# Editing a minibinder against a MoaD-related protein

The target was the molybdopterin cofactor biosynthesis MoaD-related C-terminal domain-containing protein from Anaerolineae.

Target sequence: MRVEREIHGVPAWLLEEYLQSLGGEIGEGRIHGRGWEAWIEKIAPYRIGSLSVGRVRLTLEGDPVEIEQILDKLAWKTLRGGG

Starting minibinder: HSKRTVRITSAEQITRQIRRAAARKSEVTLVFENKRGREMDIEVDRRPGESVETIIRIARRFYRNFLAANEDLDDQ

A model of the two together, with the target as the first chain:
Amino acid sequence: MRVEREIHGVPAWLLEEYLQSLGGEIGEGRIHGRGWEAWIEKIAPYRIGSLSVGRVRLTLEGDPVEIEQILDKLAWKTLRGGG
Amino acid sequence: HSKRTVRITSAEQITRQIRRAAARKSEVTLVFENKRGREMDIEVDRRPGESVETIIRIARRFYRNFLAANEDLDDQ
Repeated sequence: MRVEREIHGVPAWLLEEYLQSLGGEIGEGRIHGRGWEAWIEKIAPYRIGSLSVGRVRLTLEGDPVEIEQILDKLAWKTLRGGG
Repeated sequence: HSKRTVRITSAEQITRQIRRAAARKSEVTLVFENKRGREMDIEVDRRPGESVETIIRIARRFYRNFLAANEDLDDQ
């Protein structure tokens, strides 16, 4: 299973720390967890009227159950960011 | 016009700095800083016809979420 999400207003280092807190380990430009793998790409900023905030693309790949659990936990944290 | 950078350690500073930038028709970069010294920035550019209060509300929401996210990591 492979999913891509665009996340606004969360710096890449913070998203990386979230994934590490969920069991991820950084290696070779990716984050590796039990049954899942992730990587983060910084892309051009996202604009909301006068505001410009960071924009990142998160890609998750691996076991569907593990990916859905990661997305559920990230949605809770990233929904706080309004983006 | 030079872009200013302001370190933000409270939501009240966000309100003051965005209002100041709007009144002066200038730009400002807000650098959010938590108690651990980690940082995130938001750029505020001039846009005609935009509600300043709406922009303040959105910026304060990003700040609140930035602080909460770091507290969650501390609790784990």

All structures and binding effects described here were computed; none were measured.

## Mutant 1: valine in place of Glu39

Glu39, on the binder's third strand, made a backbone hydrogen bond to target Trp13. With valine there, predicted binding was reduced, and the starting design remained the current lead. The mutant could not be placed reliably on the target. Valine generally suits strands, so the lost length or polarity may have mattered.

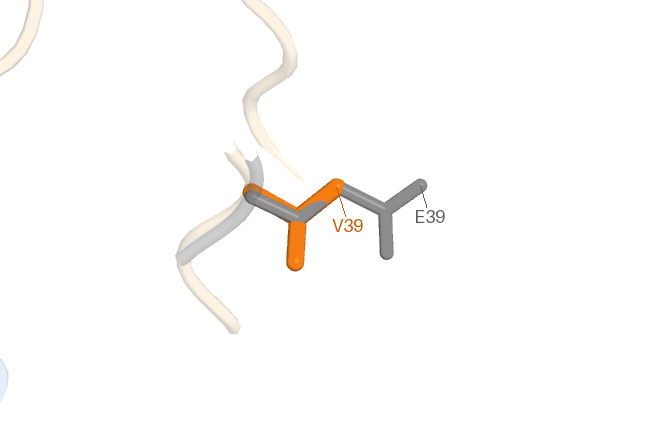
Valine in place of Glu39, overlaid on the earlier pose, with old side chains gray, new ones orange and target residues, where drawn, blue. Each close-up shows one of several predicted models, with close polar atoms joined by dashes; the text goes by what most predictions agree on, which may be fewer bonds.

## Mutant 2: glycine in place of Glu39

Glycine removed the same side chain beside target Trp13 altogether. This mutant ranked lower, and its position on the target was uncertain. Glycine's flexibility may have loosened the strand.

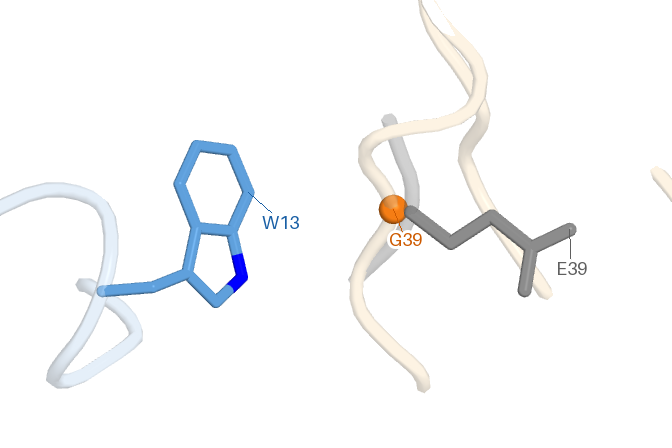
Glycine in place of Glu39, overlaid on the earlier pose beside target Trp13.

## Mutant 3: Pro48, Asp72 and Leu73

Leucine went in place of Pro48, glutamate in place of Asp72 and valine in place of Leu73. Pro48 had no consistent partner, Asp72 touched target Trp76 and formed a salt bridge with Lys77, and Leu73 rested against target Glu17 and Tyr18.

The combination was inferior by the score. No dependable complex emerged to show which edit was responsible.

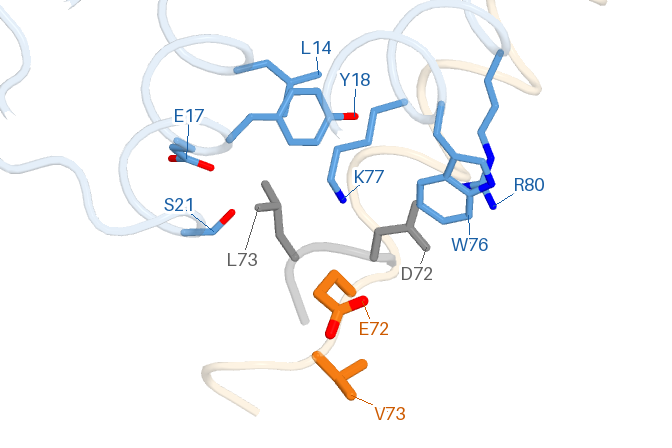
Valine in place of Leu73 and glutamate in place of Asp72, overlaid on the earlier pose near target Glu17, Tyr18, Trp76 and Lys77.

## Mutant 4: Arg38, Ala69 and Gln76

This mutant had methionine in place of Arg38, isoleucine in place of Ala69 and threonine in place of Gln76. Arg38 lay against target Trp13 and paired with Glu17, Ala69 touched target Leu14 and Tyr18, and Gln76 grazed target Ser21.

It ranked worse and lacked a clear binding position. Losing the arginine's salt bridge was one plausible cause.

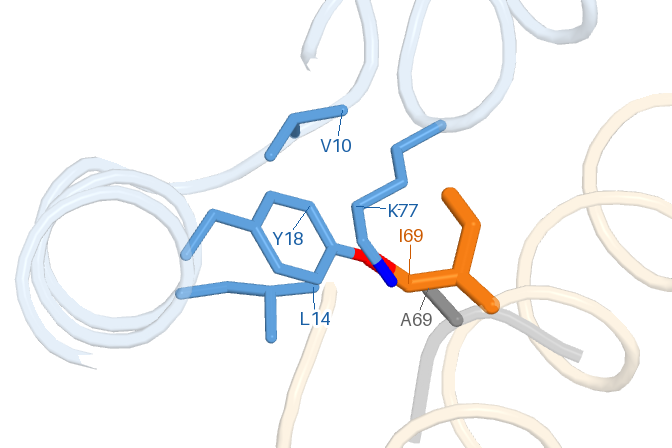
Isoleucine in place of Ala69, with target Val10, Leu14, Tyr18 and Lys77.

## Mutant 5: Ile42, Ile55 and Ala68

The edits were tyrosine in place of Ile42, lysine in place of Ile55 and serine in place of Ala68. Ile42 contacted target Val53, Ile55 met target Ser50 and Leu51, and Ala68 had no lasting contact.

Predicted binding fell, and the arrangement of the chains became uncertain. A bulky ring or a charge may have suited these largely nonpolar contacts poorly.

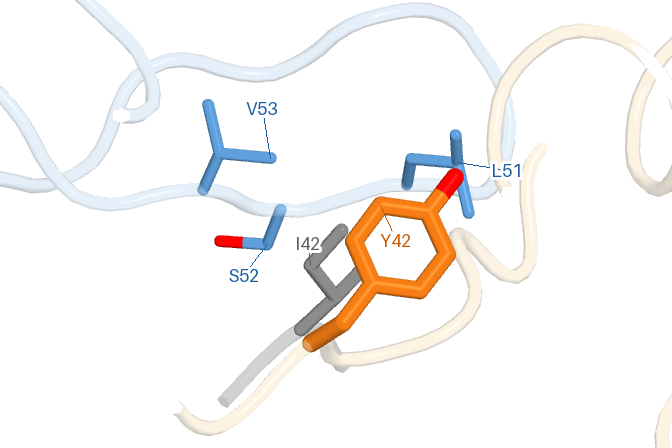
Tyrosine in place of Ile42, overlaid on the earlier pose near target Leu51, Ser52 and Val53.

## Mutant 6: Glu39, Arg47 and Ala69

Glutamine went in place of Glu39, leucine in place of Arg47 and valine in place of Ala69. Glu39 had its backbone bond to target Trp13, and Ala69 touched target Leu14 and Tyr18. Binder Arg47 hydrogen-bonded to the backbone of target Gly49 and lay against the target's Ser50 and its own Arg47.

The modelled interface improved, and all three edits were carried forward.

Leu47 kept the Ser50 contact, Gln39 only brushed Trp13, and Val69 met target Leu14 and Lys77. Binder Phe66 and Asn70 also gained contact with Leu14, and binder Asp72 with Tyr18. Relieving repulsion between the arginines and adding nonpolar bulk near Leu14 could both have helped, but neither was tested alone.

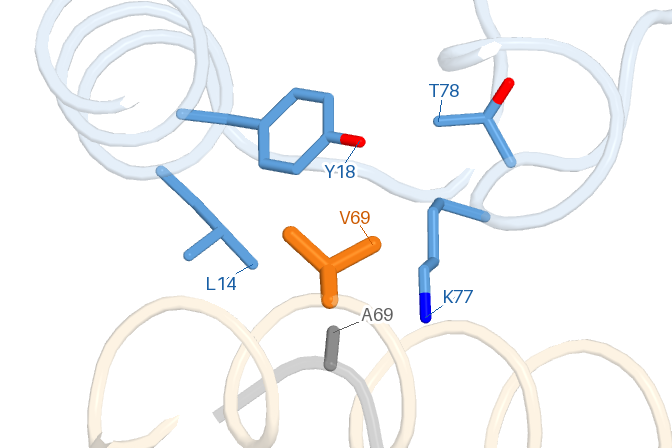
Valine in place of Ala69, with target Leu14, Tyr18, Lys77 and Thr78.

## Mutant 7: Phe62, Val69 and Asp72

This mutant had threonine in place of Phe62, alanine in place of Val69 and glutamate in place of Asp72. Phe62 nestled among target His8, Gly9, Ile48, Val53 and Leu79. Val69 touched target Leu14 and Lys77, while Asp72 met target Tyr18 and formed a salt bridge with Lys77.

It ranked far below the current lead, with no reliable placement. Threonine probably could not fill the ring's space, though the other edits may have contributed.

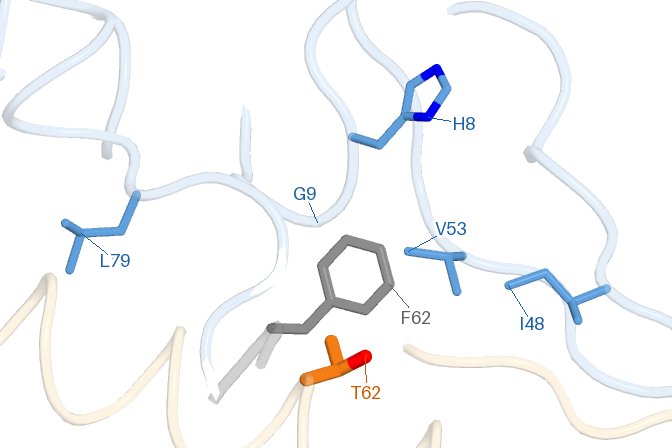
Threonine in place of Phe62, with target His8, Gly9, Ile48, Val53 and Leu79.

## Mutant 8: tyrosine in place of Leu73

Leu73, in the binder's tail, touched target Glu17 and Tyr18. Tyrosine improved predicted binding and joined the current lead. Tyr73 lay against target Ser21 instead, and binder Asp72 lost contact with Tyr18. The longer side chain may have fitted better farther along the target helix, but the contacts did not clearly explain the gain.

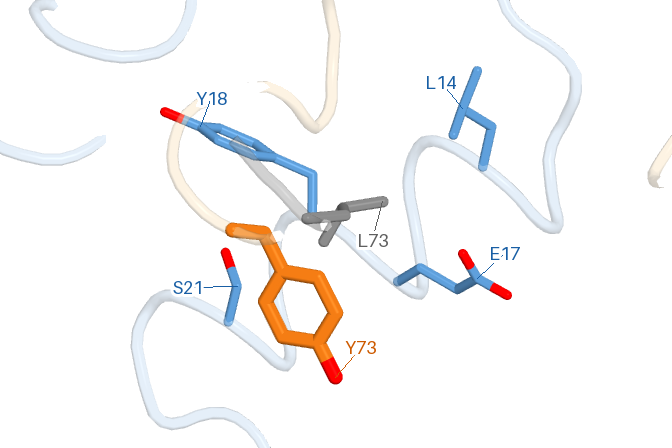
Tyrosine in place of Leu73, with target Leu14, Glu17, Tyr18 and Ser21.

## Mutant 9: aspartate in place of Glu43

Glu43, on the third strand, was hydrogen-bonded backbone to backbone with target Ser52. Shortening it sharply reduced predicted binding and left no convincing complex. Aspartate keeps the charge but is less comfortable in strands, so it may have disturbed that backbone pairing.

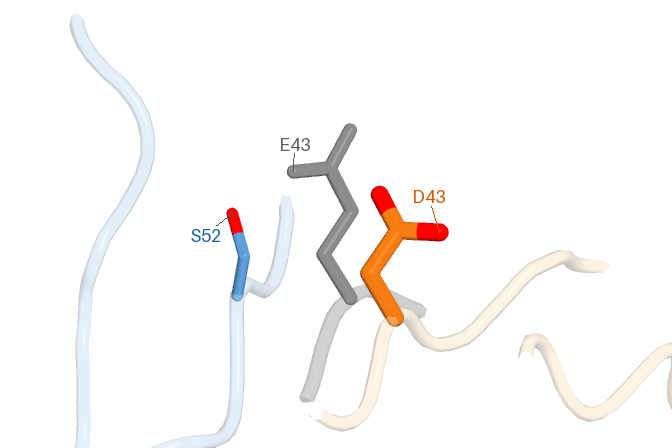
Aspartate in place of Glu43, with target Ser52.

## Mutant 10: Arg36, Ile42 and Asn65

Tyrosines went in place of Arg36 and Ile42, and threonine in place of Asn65. Arg36 formed a salt bridge with target Glu17, Ile42 touched target Val53, and Asn65 skimmed target Lys77, Thr78 and Gly81.

The mutant ranked far worse, with its position unresolved. Tyr42 had now appeared in two losing combinations, which suggested crowding near Val53 without isolating it.

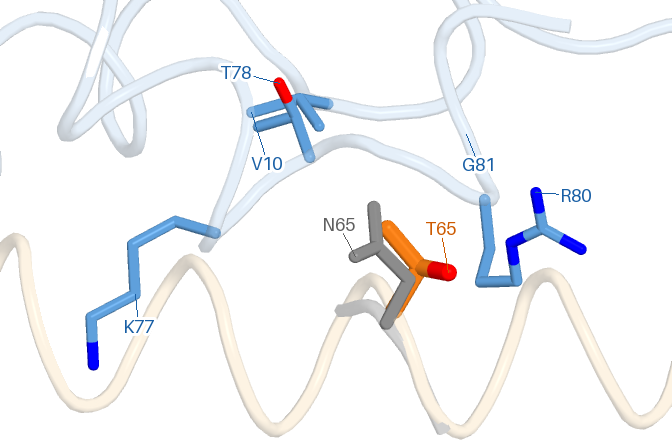
Threonine in place of Asn65, overlaid on the earlier pose near target Lys77, Thr78 and Gly81.

## Mutant 11: lysine in place of Arg46

Arg46, in the loop after the third strand, made a backbone hydrogen bond to target Ser50. Lysine was inferior by the score. It retained both the bond and the positive charge, so the contacts left the decline unexplained.

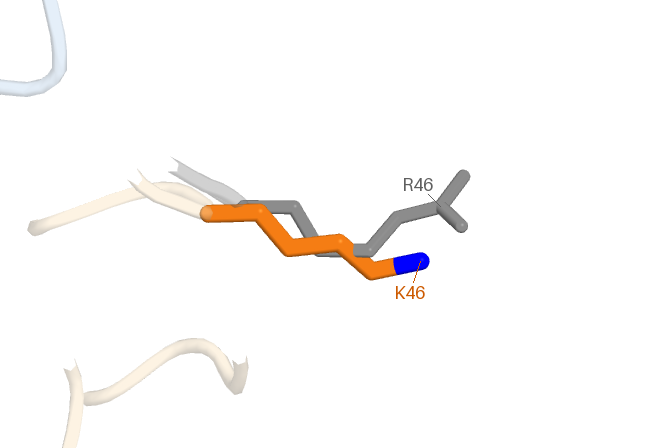
Lysine in place of Arg46.

## Mutant 12: alanine in place of Ile58

Ile58, on the binder's second helix, pressed against target Ile48 and Leu51. With alanine, the modelled interface deteriorated greatly, and no trustworthy arrangement remained. A lone methyl group was probably too small to cover those hydrophobic side chains.

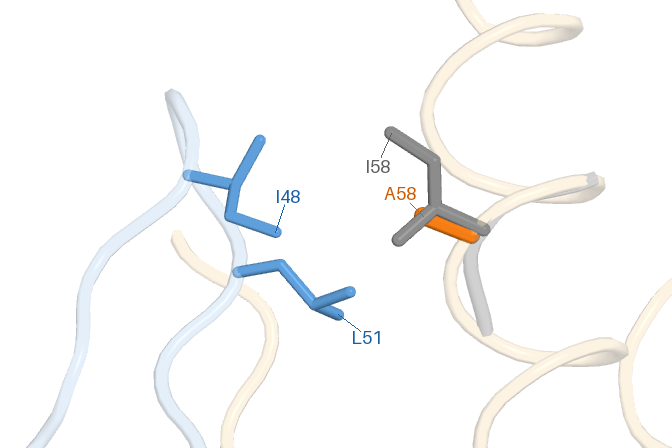
Alanine in place of Ile58, overlaid on the earlier pose near target Ile48 and Leu51.

## Mutant 13: glutamine in place of Asn65

Asn65, on the same helix, made only glancing contact with target Lys77, Thr78 and Gly81. The glutamine mutant ranked higher and became the current lead.

Gln65 hydrogen-bonded to the backbones of target His8, Gly9 and Leu79 and rested against Val10 and Thr78. One extra methylene apparently brought the amide within reach of these partners. The gain came even though binder Asp72 lost its contact and salt bridge with Lys77.

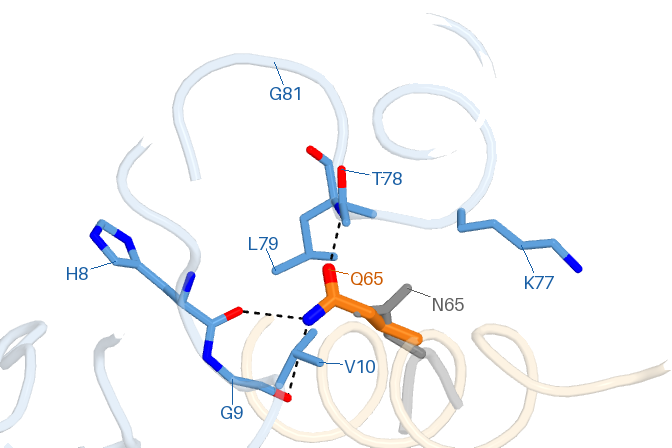
Glutamine in place of Asn65, with target His8, Gly9, Val10, Thr78 and Leu79.

## Mutant 14: isoleucine in place of Phe62

Phe62 still spanned target His8, Gly9, Ile48, Val53 and Leu79. Predicted binding dropped steeply with isoleucine, and the binder had no clear seat on the target. Hydrophobicity alone seemed insufficient; the site probably needed the ring's breadth and flat shape.

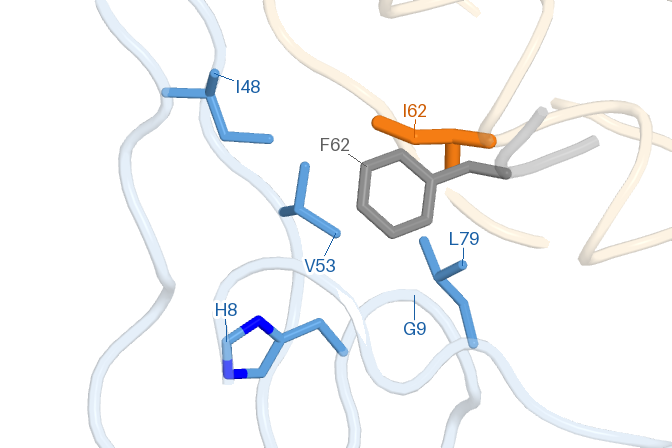
Isoleucine in place of Phe62, with target His8, Gly9, Ile48, Val53 and Leu79.

## Mutant 15: glutamate in place of Asp72

Asp72, in the tail, no longer had a consistent target partner. Predicted binding was essentially unchanged, and the current lead kept aspartate. Glu72 found no steady partner either, which likely explained the indifference.

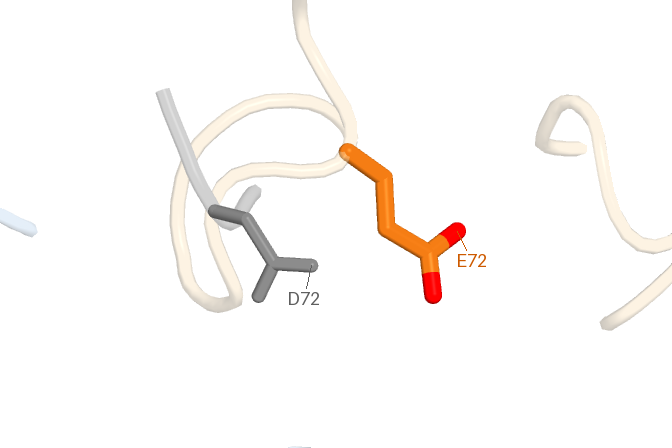
Glutamate in place of Asp72, with the old binder overlaid on the new pose.

## Mutant 16: Ile42, Pro48 and Ile58

The edits were valine in place of Ile42, leucine in place of Pro48 and asparagine in place of Ile58. Ile42 touched target Val53, Pro48 grazed target Ser50, and Ile58 covered target Ile48 and Leu51.

This mutant ranked much lower and could not be positioned with confidence. Putting polar asparagine against a hydrophobic patch was a likely cause, given the cost of losing Ile58 in mutant 12.

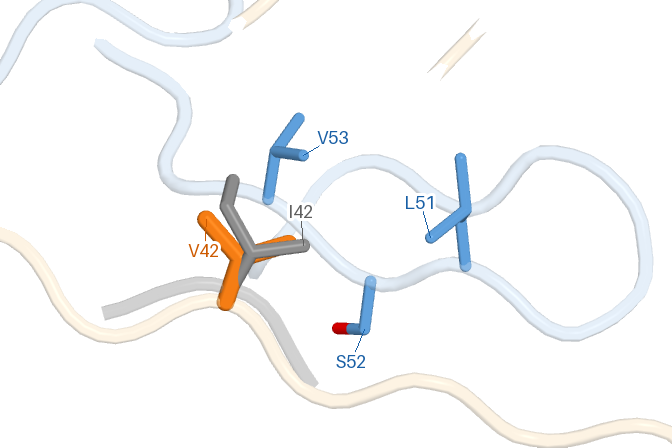
Valine in place of Ile42, overlaid on the earlier pose near target Leu51, Ser52 and Val53.

## Mutant 17: leucine in place of Glu50

Glu50, in a binder loop, touched target Gly49 and hydrogen-bonded to the backbone of target Ser50. Leucine was far inferior by the score and gave no well-defined complex. Its side chain cannot form hydrogen bonds, so a tether between the two loops may have been lost.

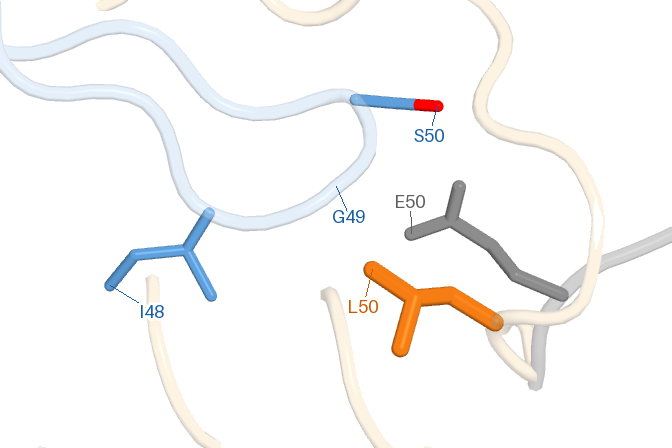
Leucine in place of Glu50, overlaid on the earlier pose near target Ile48, Gly49 and Ser50.

## The final design and what the predictions favor

Mutant 13 was the best overall, ranking far above the start with a confidently predicted interface. It carried Gln39, Leu47, Gln65, Val69 and Tyr73.

Final sequence: HSKRTVRITSAEQITRQIRRAAARKSEVTLVFENKRGRQMDIEVDRLPGESVETIIRIARRFYRQFLAVNEDYDDQ

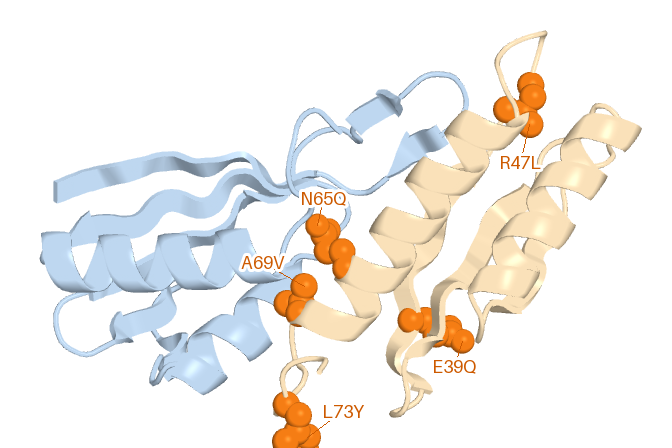
The final complex, with the target pale blue, the binder pale orange and side chains that differ from the start as orange spheres.

The predictions favor a hydrophobic center over target Ile48, Leu51 and Val53. Single edits supported an aromatic ring at binder position 62 and a substantial aliphatic side chain at 58. Binder Ile42, Val44, Ile55 and Ala59 completed that surface.

Around it, they favor polar groups that reach the target's backbone: glutamine at 65, glutamate at 50 and a strand-friendly residue at 43 to pair with target Ser52. Binder Arg38 and Asp45 supplied opposite charges to target Glu17 and Arg47, respectively.

Along the target helix from Trp13 to Ser21, the predictions favor tyrosine at binder position 73, with Phe66 and Val69 providing nonpolar contact. Val69 and the uncharged Leu47 were supported only as a package with Gln39.

The changes to avoid are shrinking binder Phe62 or Ile58, or using leucine at 50, aspartate at 43, lysine at 46, or valine or glycine at 39.